# Designing a nanobody against a phage Holliday junction resolvase

The site on this Holliday junction resolvase, from an unclassified member of the Caudoviricetes, mixes aromatic and aliphatic side chains with amides and charges of both signs. A binder has to cover the nonpolar surface without burying polar groups that have no partner. All structures and binding effects here were computational predictions, not measurements.

Target sequence: MSTRSKSDEQEQYVANYLDGEVTPNSGAGHTKKGDVLVDKFYLVECKTKMQPTTQFTIKKEWLTKLQGQSLAMHRPYTALVFDFGKVGEEYAVIPLQDLKDYIEKLKGEL

Starting nanobody: QVKLQQSGGGLVQPGGSLRLSCAASESVSSNTLRGWYRQAPGNQRELVATIFGETKTLYADSVKGRFTISRDNAKNTVYLQMNNLEPGDTAVYYCNLIVYHLDEDDDEYWGQGTQVTVSS

This is the structural model for those sequences.
């Protein structure tokens, strides 16, 4: 399985799981876009590995670029979704502010 | 069509404070993105701050800790509290509103601009 084919598989899995859609454009020479769109509010960047691994390194530049893309696309929420090389076992990296807000919402629902 | 009316700019000394206001001409959902941008002469328009809903905020690094965006949905108004102003904050400030639509392009509205001048 090629790197592109593995990435496409993961993106489609994440899109299906979140009830979103894979970003339609991959145009060269344009501002880089995220990989999955969920509703009107979320922009998701997806990362996987070609082979199973026990480690994954998060680059700060991925998070800053994703923030810039979200502003350009008017999407107030972002997530970096990754796995360790097995599609279907994803984790999400989100701004701490968002986690705080989700926790407060859960408290209000009790 | 929604119209955005800005107020609150002016001339201030370094270290001073201003509060900008941007009122929408009609009721808008809390699930809208409101923001403030600024443009100094010879520069591109740059982000200052955004707010989605009541609590989801984003600030440019240059203003973090000095500026606070907030909104009052009952008044259809977004605010920018600007403290400890510096000469580098001198610009025309524009407010922005994004209204999201299911299955359509979103609407984007801009205010008329408000001059802020920090004179040393």
């Amino acid at each position: 399985m090629s790197t592109r084919s593995k990435s496409d598989e993961q993106e489609q899995y994440v899109a299906n799981y979140l009830d979103g859609e894979v970003t339609p454009n991959s145009g060269a020479g344009h501002t880089k876009k995220g990989d999955v769109l969920v509703d009107k509010f979320y922009l998701v960047e997806c990362k996987t590995k070609m082979q199973p691994t026990t480690q994954f390194t998060i680059k700060k530049e991925w998070l800053t670029k994703l923030q810039g893309q979200s502003l350009a696309m008017h999407r107030p929420y972002t997530a970096l979704v990754f796995d360790f090389g097995k599609v279907g076992e994803e984790y999400a990296v989100i701004p701490l502010q968002d986690l705080k807000d989700y926790i407060e919402k859960l408290k209000g629902e009790l | 069509q929604v119209k955005l009316q800005q107020s609150g700019g002016g001339l201030v000394q370094p270290g001073g404070s201003l509060r900008l206001s941007c009122a929408a001409s009609e009721s808008v959902s809390s699930n809208t993105l409101r923001g403030w941008y600024r443009q100094a002469p010879g520069n591109q328009r740059e982000l200052v701050a955004t707010i989605f809903g009541e609590t989801k905020t984003l600030y440019a690094d240059s203003v973090k800790g000095r500026f606070t965006i907030s909104r009052d949905n009952a008044k259809n108004t977004v605010y920018l509290q600007m403290n400890n102003l510096e000469p580098g904050d001198t610009a025309v400030y524009y407010c922005n509103l994004i209204v999201y639509h299911l299955d359509e392009d979103d609407d984007e509205y801009w205010g008329q601009g408000t001059q802020v001048t920090v004179s040393s």

Residues are numbered sequentially along each chain, not by an antibody scheme. Every mutation was in the binder, and each variant was built on and compared with the working design, the best up to that point.

## 1. D106Q

D106Q left predicted affinity about unchanged. The CDR3 aspartate had formed a salt bridge with target K40, which the neutral glutamine only grazed. The binder repositioned, gaining hydrogen bonds to target H74 and Q97 while losing some packing against L71, F41 and Y77. These changes may have offset each other. The starting sequence remained the working design.

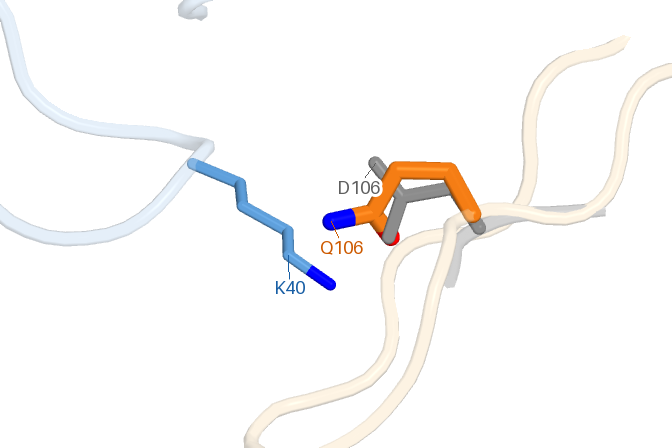
D106Q near target K40, with the old binder laid onto the new pose, the old side chain gray, the new one orange and target residues blue. Here and below, any dashes link polar atoms that lie close in one sampled model; the description keeps to bonds found in a majority of the models.

## 2. L58G

L58G was predicted to weaken binding. The CDR2 leucine had rested against Q67 and L71 on a target helix. Glycine, with no side chain, hardly reached Q67, and neighboring binder T57 lost its hydrogen bond to target Q97. Uncovering the nonpolar L71 probably contributed, and leucine was retained.

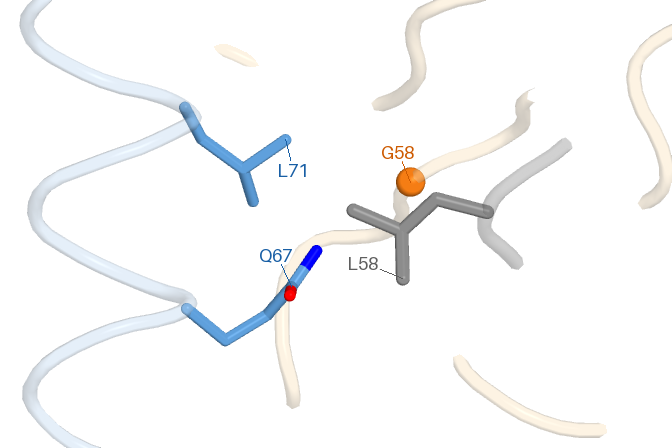
L58G with target Q67 and L71.

## 3. L33K + F52Y + K56M

Predicted affinity fell sharply with L33K + F52Y + K56M, and the variant was dropped. No reliable complex emerged, leaving only the old contacts as a guide. In CDR1, L33 had lain against target H74. In CDR2, F52 had nestled among target F41, P76 and Y77, while K56 ran along P76 and Y77 to pair with D98. Adding polar groups at nonpolar contacts or removing the salt bridge could each have been costly.

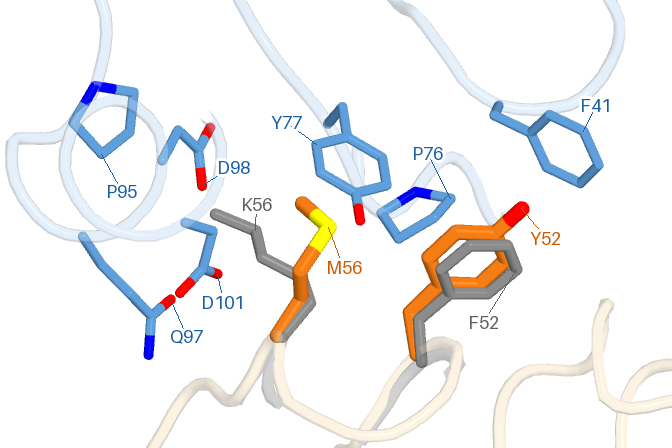
K56M and F52Y laid onto the earlier design's pose, with target residues including F41, P76, Y77 and D98.

## 4. T57I + L58M + D106S

T57I + L58M + D106S was much less likely to bind, by the model, which could not place it with confidence. Isoleucine lacked the hydroxyl of T57, which had hydrogen-bonded to target Q97, and methionine put a more flexible chain where leucine had met Q67 and L71. Serine could not form the salt bridge to target K40, although D106Q had tolerated that loss. None of these mutations was kept.

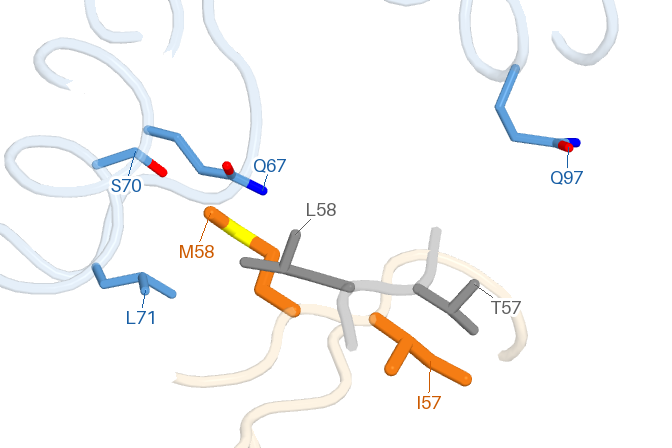
L58M and T57I with target Q67, S70, L71 and Q97.

## 5. L58Y

L58Y was expected to hurt binding and was discarded. It replaced the leucine against target Q67 and L71 with a larger, rigid ring bearing a hydroxyl. The modelled arrangement was too uncertain to show whether size or polarity was the trouble.

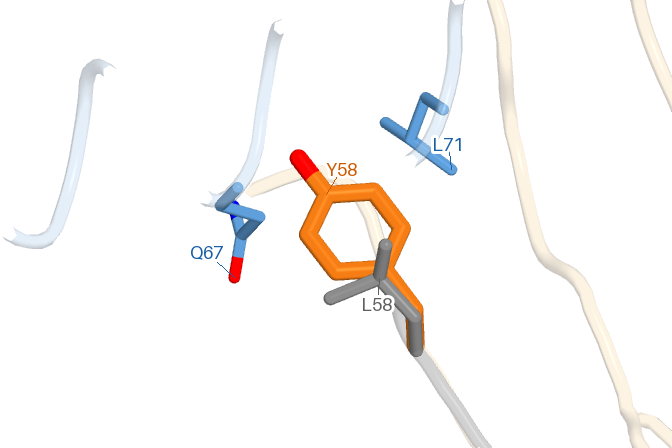
L58Y laid onto the earlier design's pose, beside target Q67 and L71.

## 6. L102Y

L102Y was predicted to strengthen binding. The CDR3 leucine had made no consistent contact, whereas tyrosine lay against the target loop at D39 and K40 and hydrogen-bonded to D39. Tyrosine plausibly suited this charged loop because its ring can cover the aliphatic part of a lysine while its hydroxyl serves a polar partner. This variant became the working design.

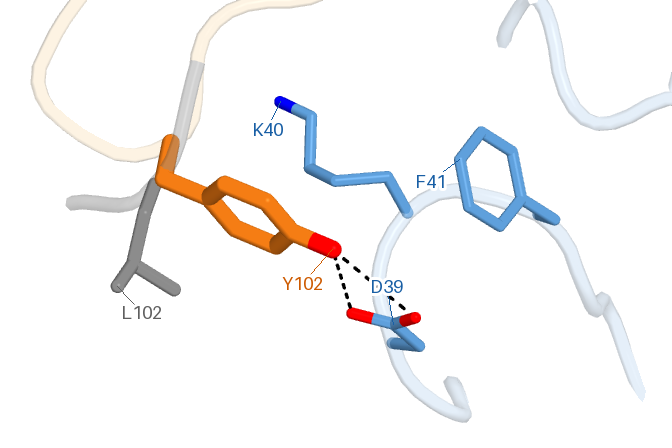
L102Y with target D39, K40 and F41.

## 7. F52G + I98L + Y100D

F52G + I98L + Y100D was expected to be a far weaker binder and was set aside, with no dependable docking geometry. Binder F52 had contacted target F41, P76 and Y77. Binder Y100 had covered target K40, F41 and H74 and hydrogen-bonded to the H74 backbone. Losing both rings seemed a likelier cause than reshaping binder I98 beside H74, but the effects were not separated.

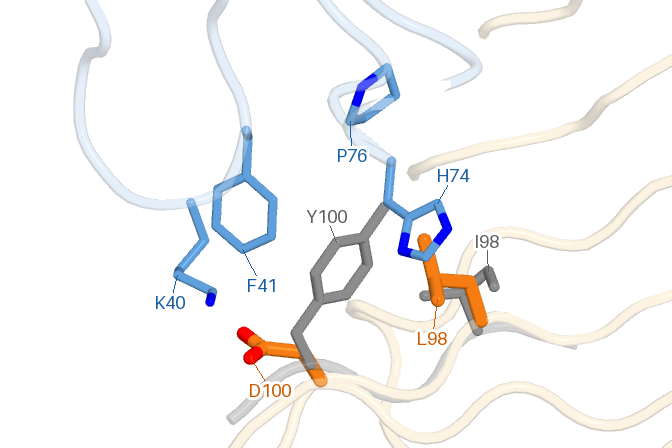
Y100D and I98L laid onto the earlier design's pose, with target K40, F41, H74 and P76.

## 8. L58F

With L58F, predicted affinity fell steeply. The ring sat against target G68 and L71 instead of Q67 and L71, and the binder moved. New hydrogen bonds reached target Q97, but binder L47 left L71, F52 left F41, and T55 lost its hydrogen bond to D101. The displacement apparently cost more than it gained, and the working design stood.

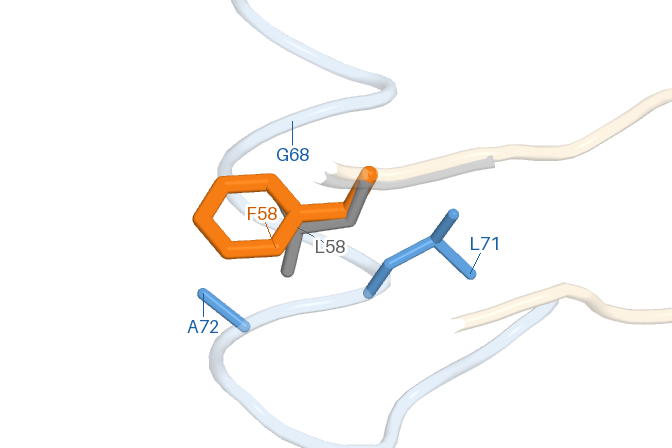
L58F with target G68, L71 and A72, the old binder laid onto the new pose.

## 9. V28I + L58F + E104G

Predicted affinity rose with V28I + L58F + E104G, which became the working design. This time F58 met target Q67 and L71 as leucine had, and the backbone of binder T55 gained a hydrogen bond to Q97. Binder position 28 had no lasting contact before or after, and position 104 only brushed target K40 in either form. The contacts did not explain the contrast with L58F alone. One or both companion mutations may have acted indirectly, perhaps through loop conformation.

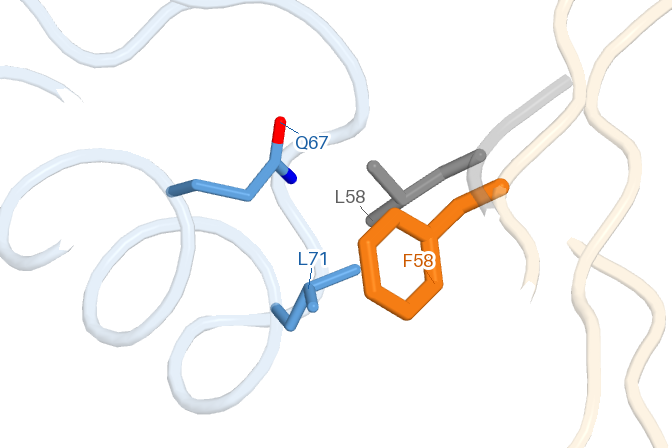
L58F with target Q67 and L71.

## 10. T55V + I98V + Y102F + D106M

T55V + I98V + Y102F + D106M was predicted to weaken binding greatly and was not adopted. V55 kept its backbone hydrogen bond to target Q97 but had no hydroxyl for D101. The smaller V98 scarcely reached target H74, F102 left D39 and K40, and M106 gave up the K40 salt bridge. The binder settled differently, gaining hydrogen bonds to target Y77 and H74 but losing packing at L71, F41 and P76. Stripping several polar anchors together probably contributed.

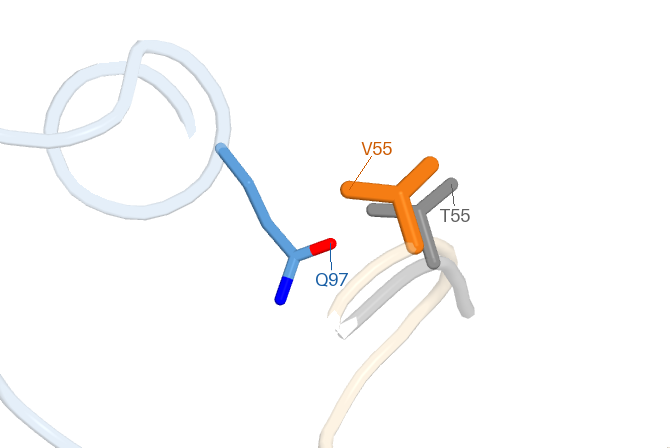
T55V with target Q97, the old binder laid onto the new pose.

## 11. L33Y + F52A + K56F

By the model, L33Y + F52A + K56F was far less likely to bind, and its placement was unresolved. It added bulk beside target H74, removed the ring that had met F41, P76 and Y77, and eliminated the charge paired with D98. Any of these could have been responsible, and none was carried forward.

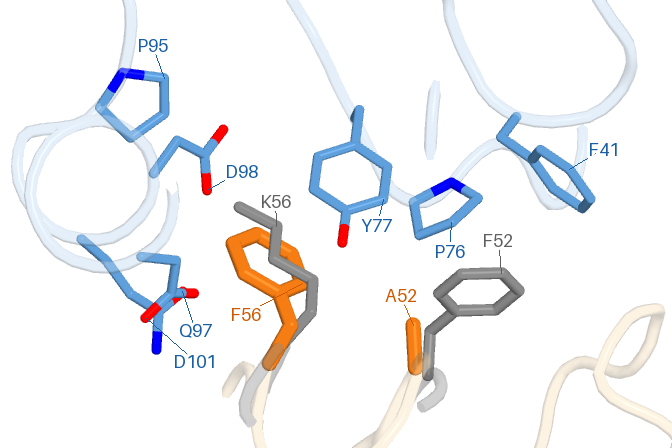
K56F and F52A laid onto the earlier design's pose, with target residues including F41, P76, Y77 and D98.

## 12. S30R

S30R was expected to be a weaker binder, so serine stayed. Neither residue at this CDR1 position engaged the target consistently, and the contacts offered no explanation.

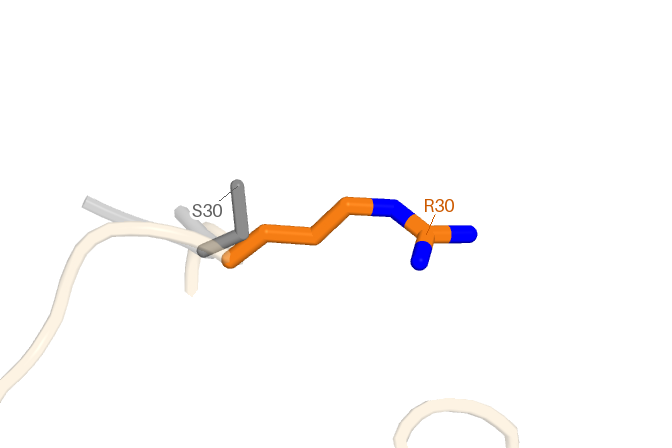
S30R, with no target residue close enough to be drawn.

## 13. T55K + T57D + Y100R

T55K + T57D + Y100R was expected to hurt binding badly and was abandoned. K55 replaced the hydrogen bond to target D101 with salt bridges to target D101 and E104, but D57 lost the hydrogen bond to Q97. R100 kept much of the tyrosine's packing and hydrogen-bonded to the target backbone at K40 and H74, yet brought a positive charge close to K40. Binder Y102 moved toward F41, losing its D39 hydrogen bond and K40 packing. Repulsion and lost contacts may have outweighed the new ion pairs.

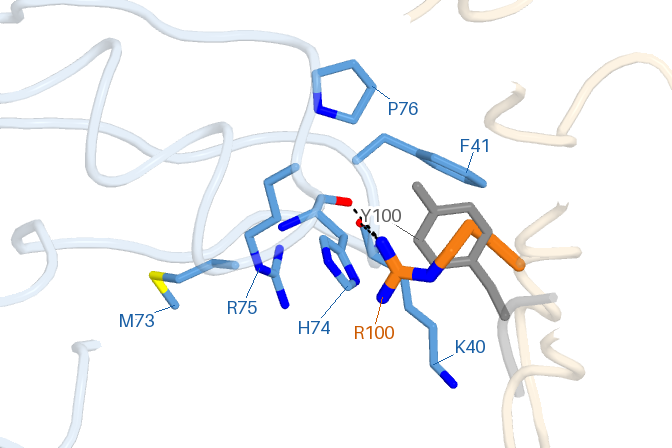
Y100R with target residues including K40, F41 and H74.

## 14. T50V + T57H + E108S

T50V + T57H + E108S made little difference to predicted binding, and the working design was unchanged. Binder position 50 remained marginal to target L71, and position 108 lost only a glancing contact with H74. H57 still hydrogen-bonded to target Q97, through its backbone, although binder T55 lost its own backbone bond there. Little of the main interface was disturbed, which may explain the tolerance.

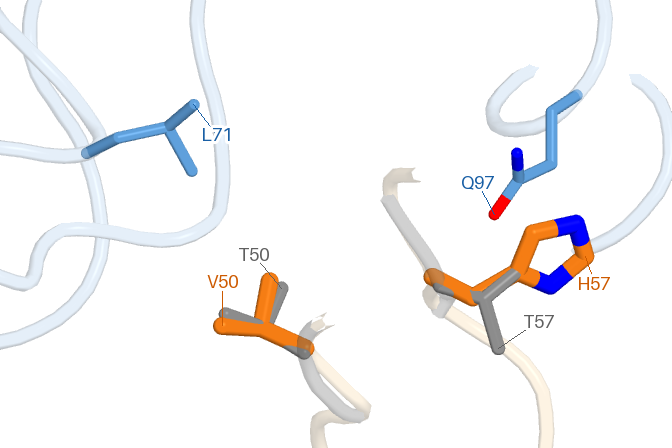
T57H and T50V with target L71 and Q97.

## 15. L33Y + K56Y + Y102K

A large fall in predicted affinity followed L33Y + K56Y + Y102K, which gave no trustworthy complex and was dropped. It enlarged the residue against target H74, removed the charge paired with D98, and swapped the tyrosine on D39 and K40 for a lysine that might repel K40. The individual costs remained unknown.

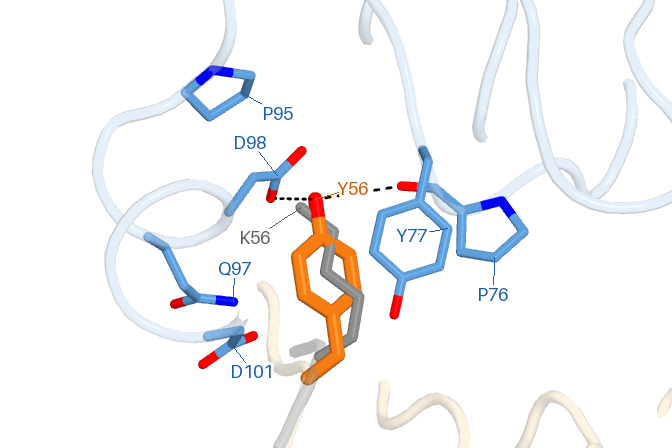
K56Y laid onto the earlier design's pose, with target residues including P76, Y77 and D98.

## 16. S29P + N31L + L33M + I98Y

S29P + N31L + L33M + I98Y was expected to help binding and became the working design. Binder position 29 stayed clear of the target, but L31 reached target F41, which asparagine had not engaged. M33 kept the H74 contact and extended to P76, Y98 took over from isoleucine against H74, and binder Y102 also met F41. Fuller coverage of this largely nonpolar patch was a plausible explanation, though no single mutation could be credited.

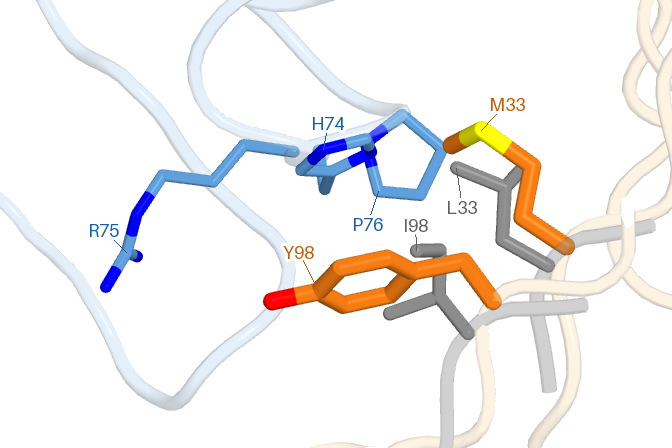
L33M and I98Y with target H74, R75 and P76.

## What the predictions favor

Variant 16 was the best overall, with a confidently modelled interface and much higher predicted affinity than the start. It carried V28I + S29P + N31L + L33M + L58F + I98Y + L102Y + E104G.

Final sequence: QVKLQQSGGGLVQPGGSLRLSCAASESIPSLTMRGWYRQAPGNQRELVATIFGETKTFYADSVKGRFTISRDNAKNTVYLQMNNLEPGDTAVYYCNLYVYHYDGDDDEYWGQGTQVTVSS

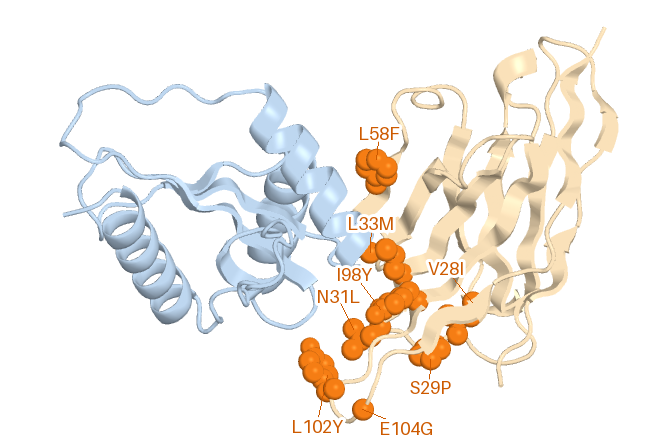
The final complex, with the target pale blue, the binder pale orange and side chains that differ from the start as orange spheres.

The predictions favored nonpolar and aromatic cover over target F41, H74, P76 and Y77, supplied by binder L31, M33, F52, Y98 and Y100. Target L71 was covered by binder L47 and a hydrocarbon side chain at 58, where phenylalanine was favored only alongside V28I + E104G.

Around that core, they favored matched polar partners: binder Y102 for target D39, K56 for D98, T55 for D101, and hydrogen bonds from T55 and T57 to Q97. Binder H101 held target K40 through a backbone hydrogen bond, while the salt bridge from D106 appeared dispensable. Tyrosine at 102 was the only gain traced to a single mutation.

The predictions argued against glycine or tyrosine at binder position 58 and arginine at 30. They also disfavored replacing F52, K56 or Y100 and placing positive charge near target K40, although those changes were tested only in combinations.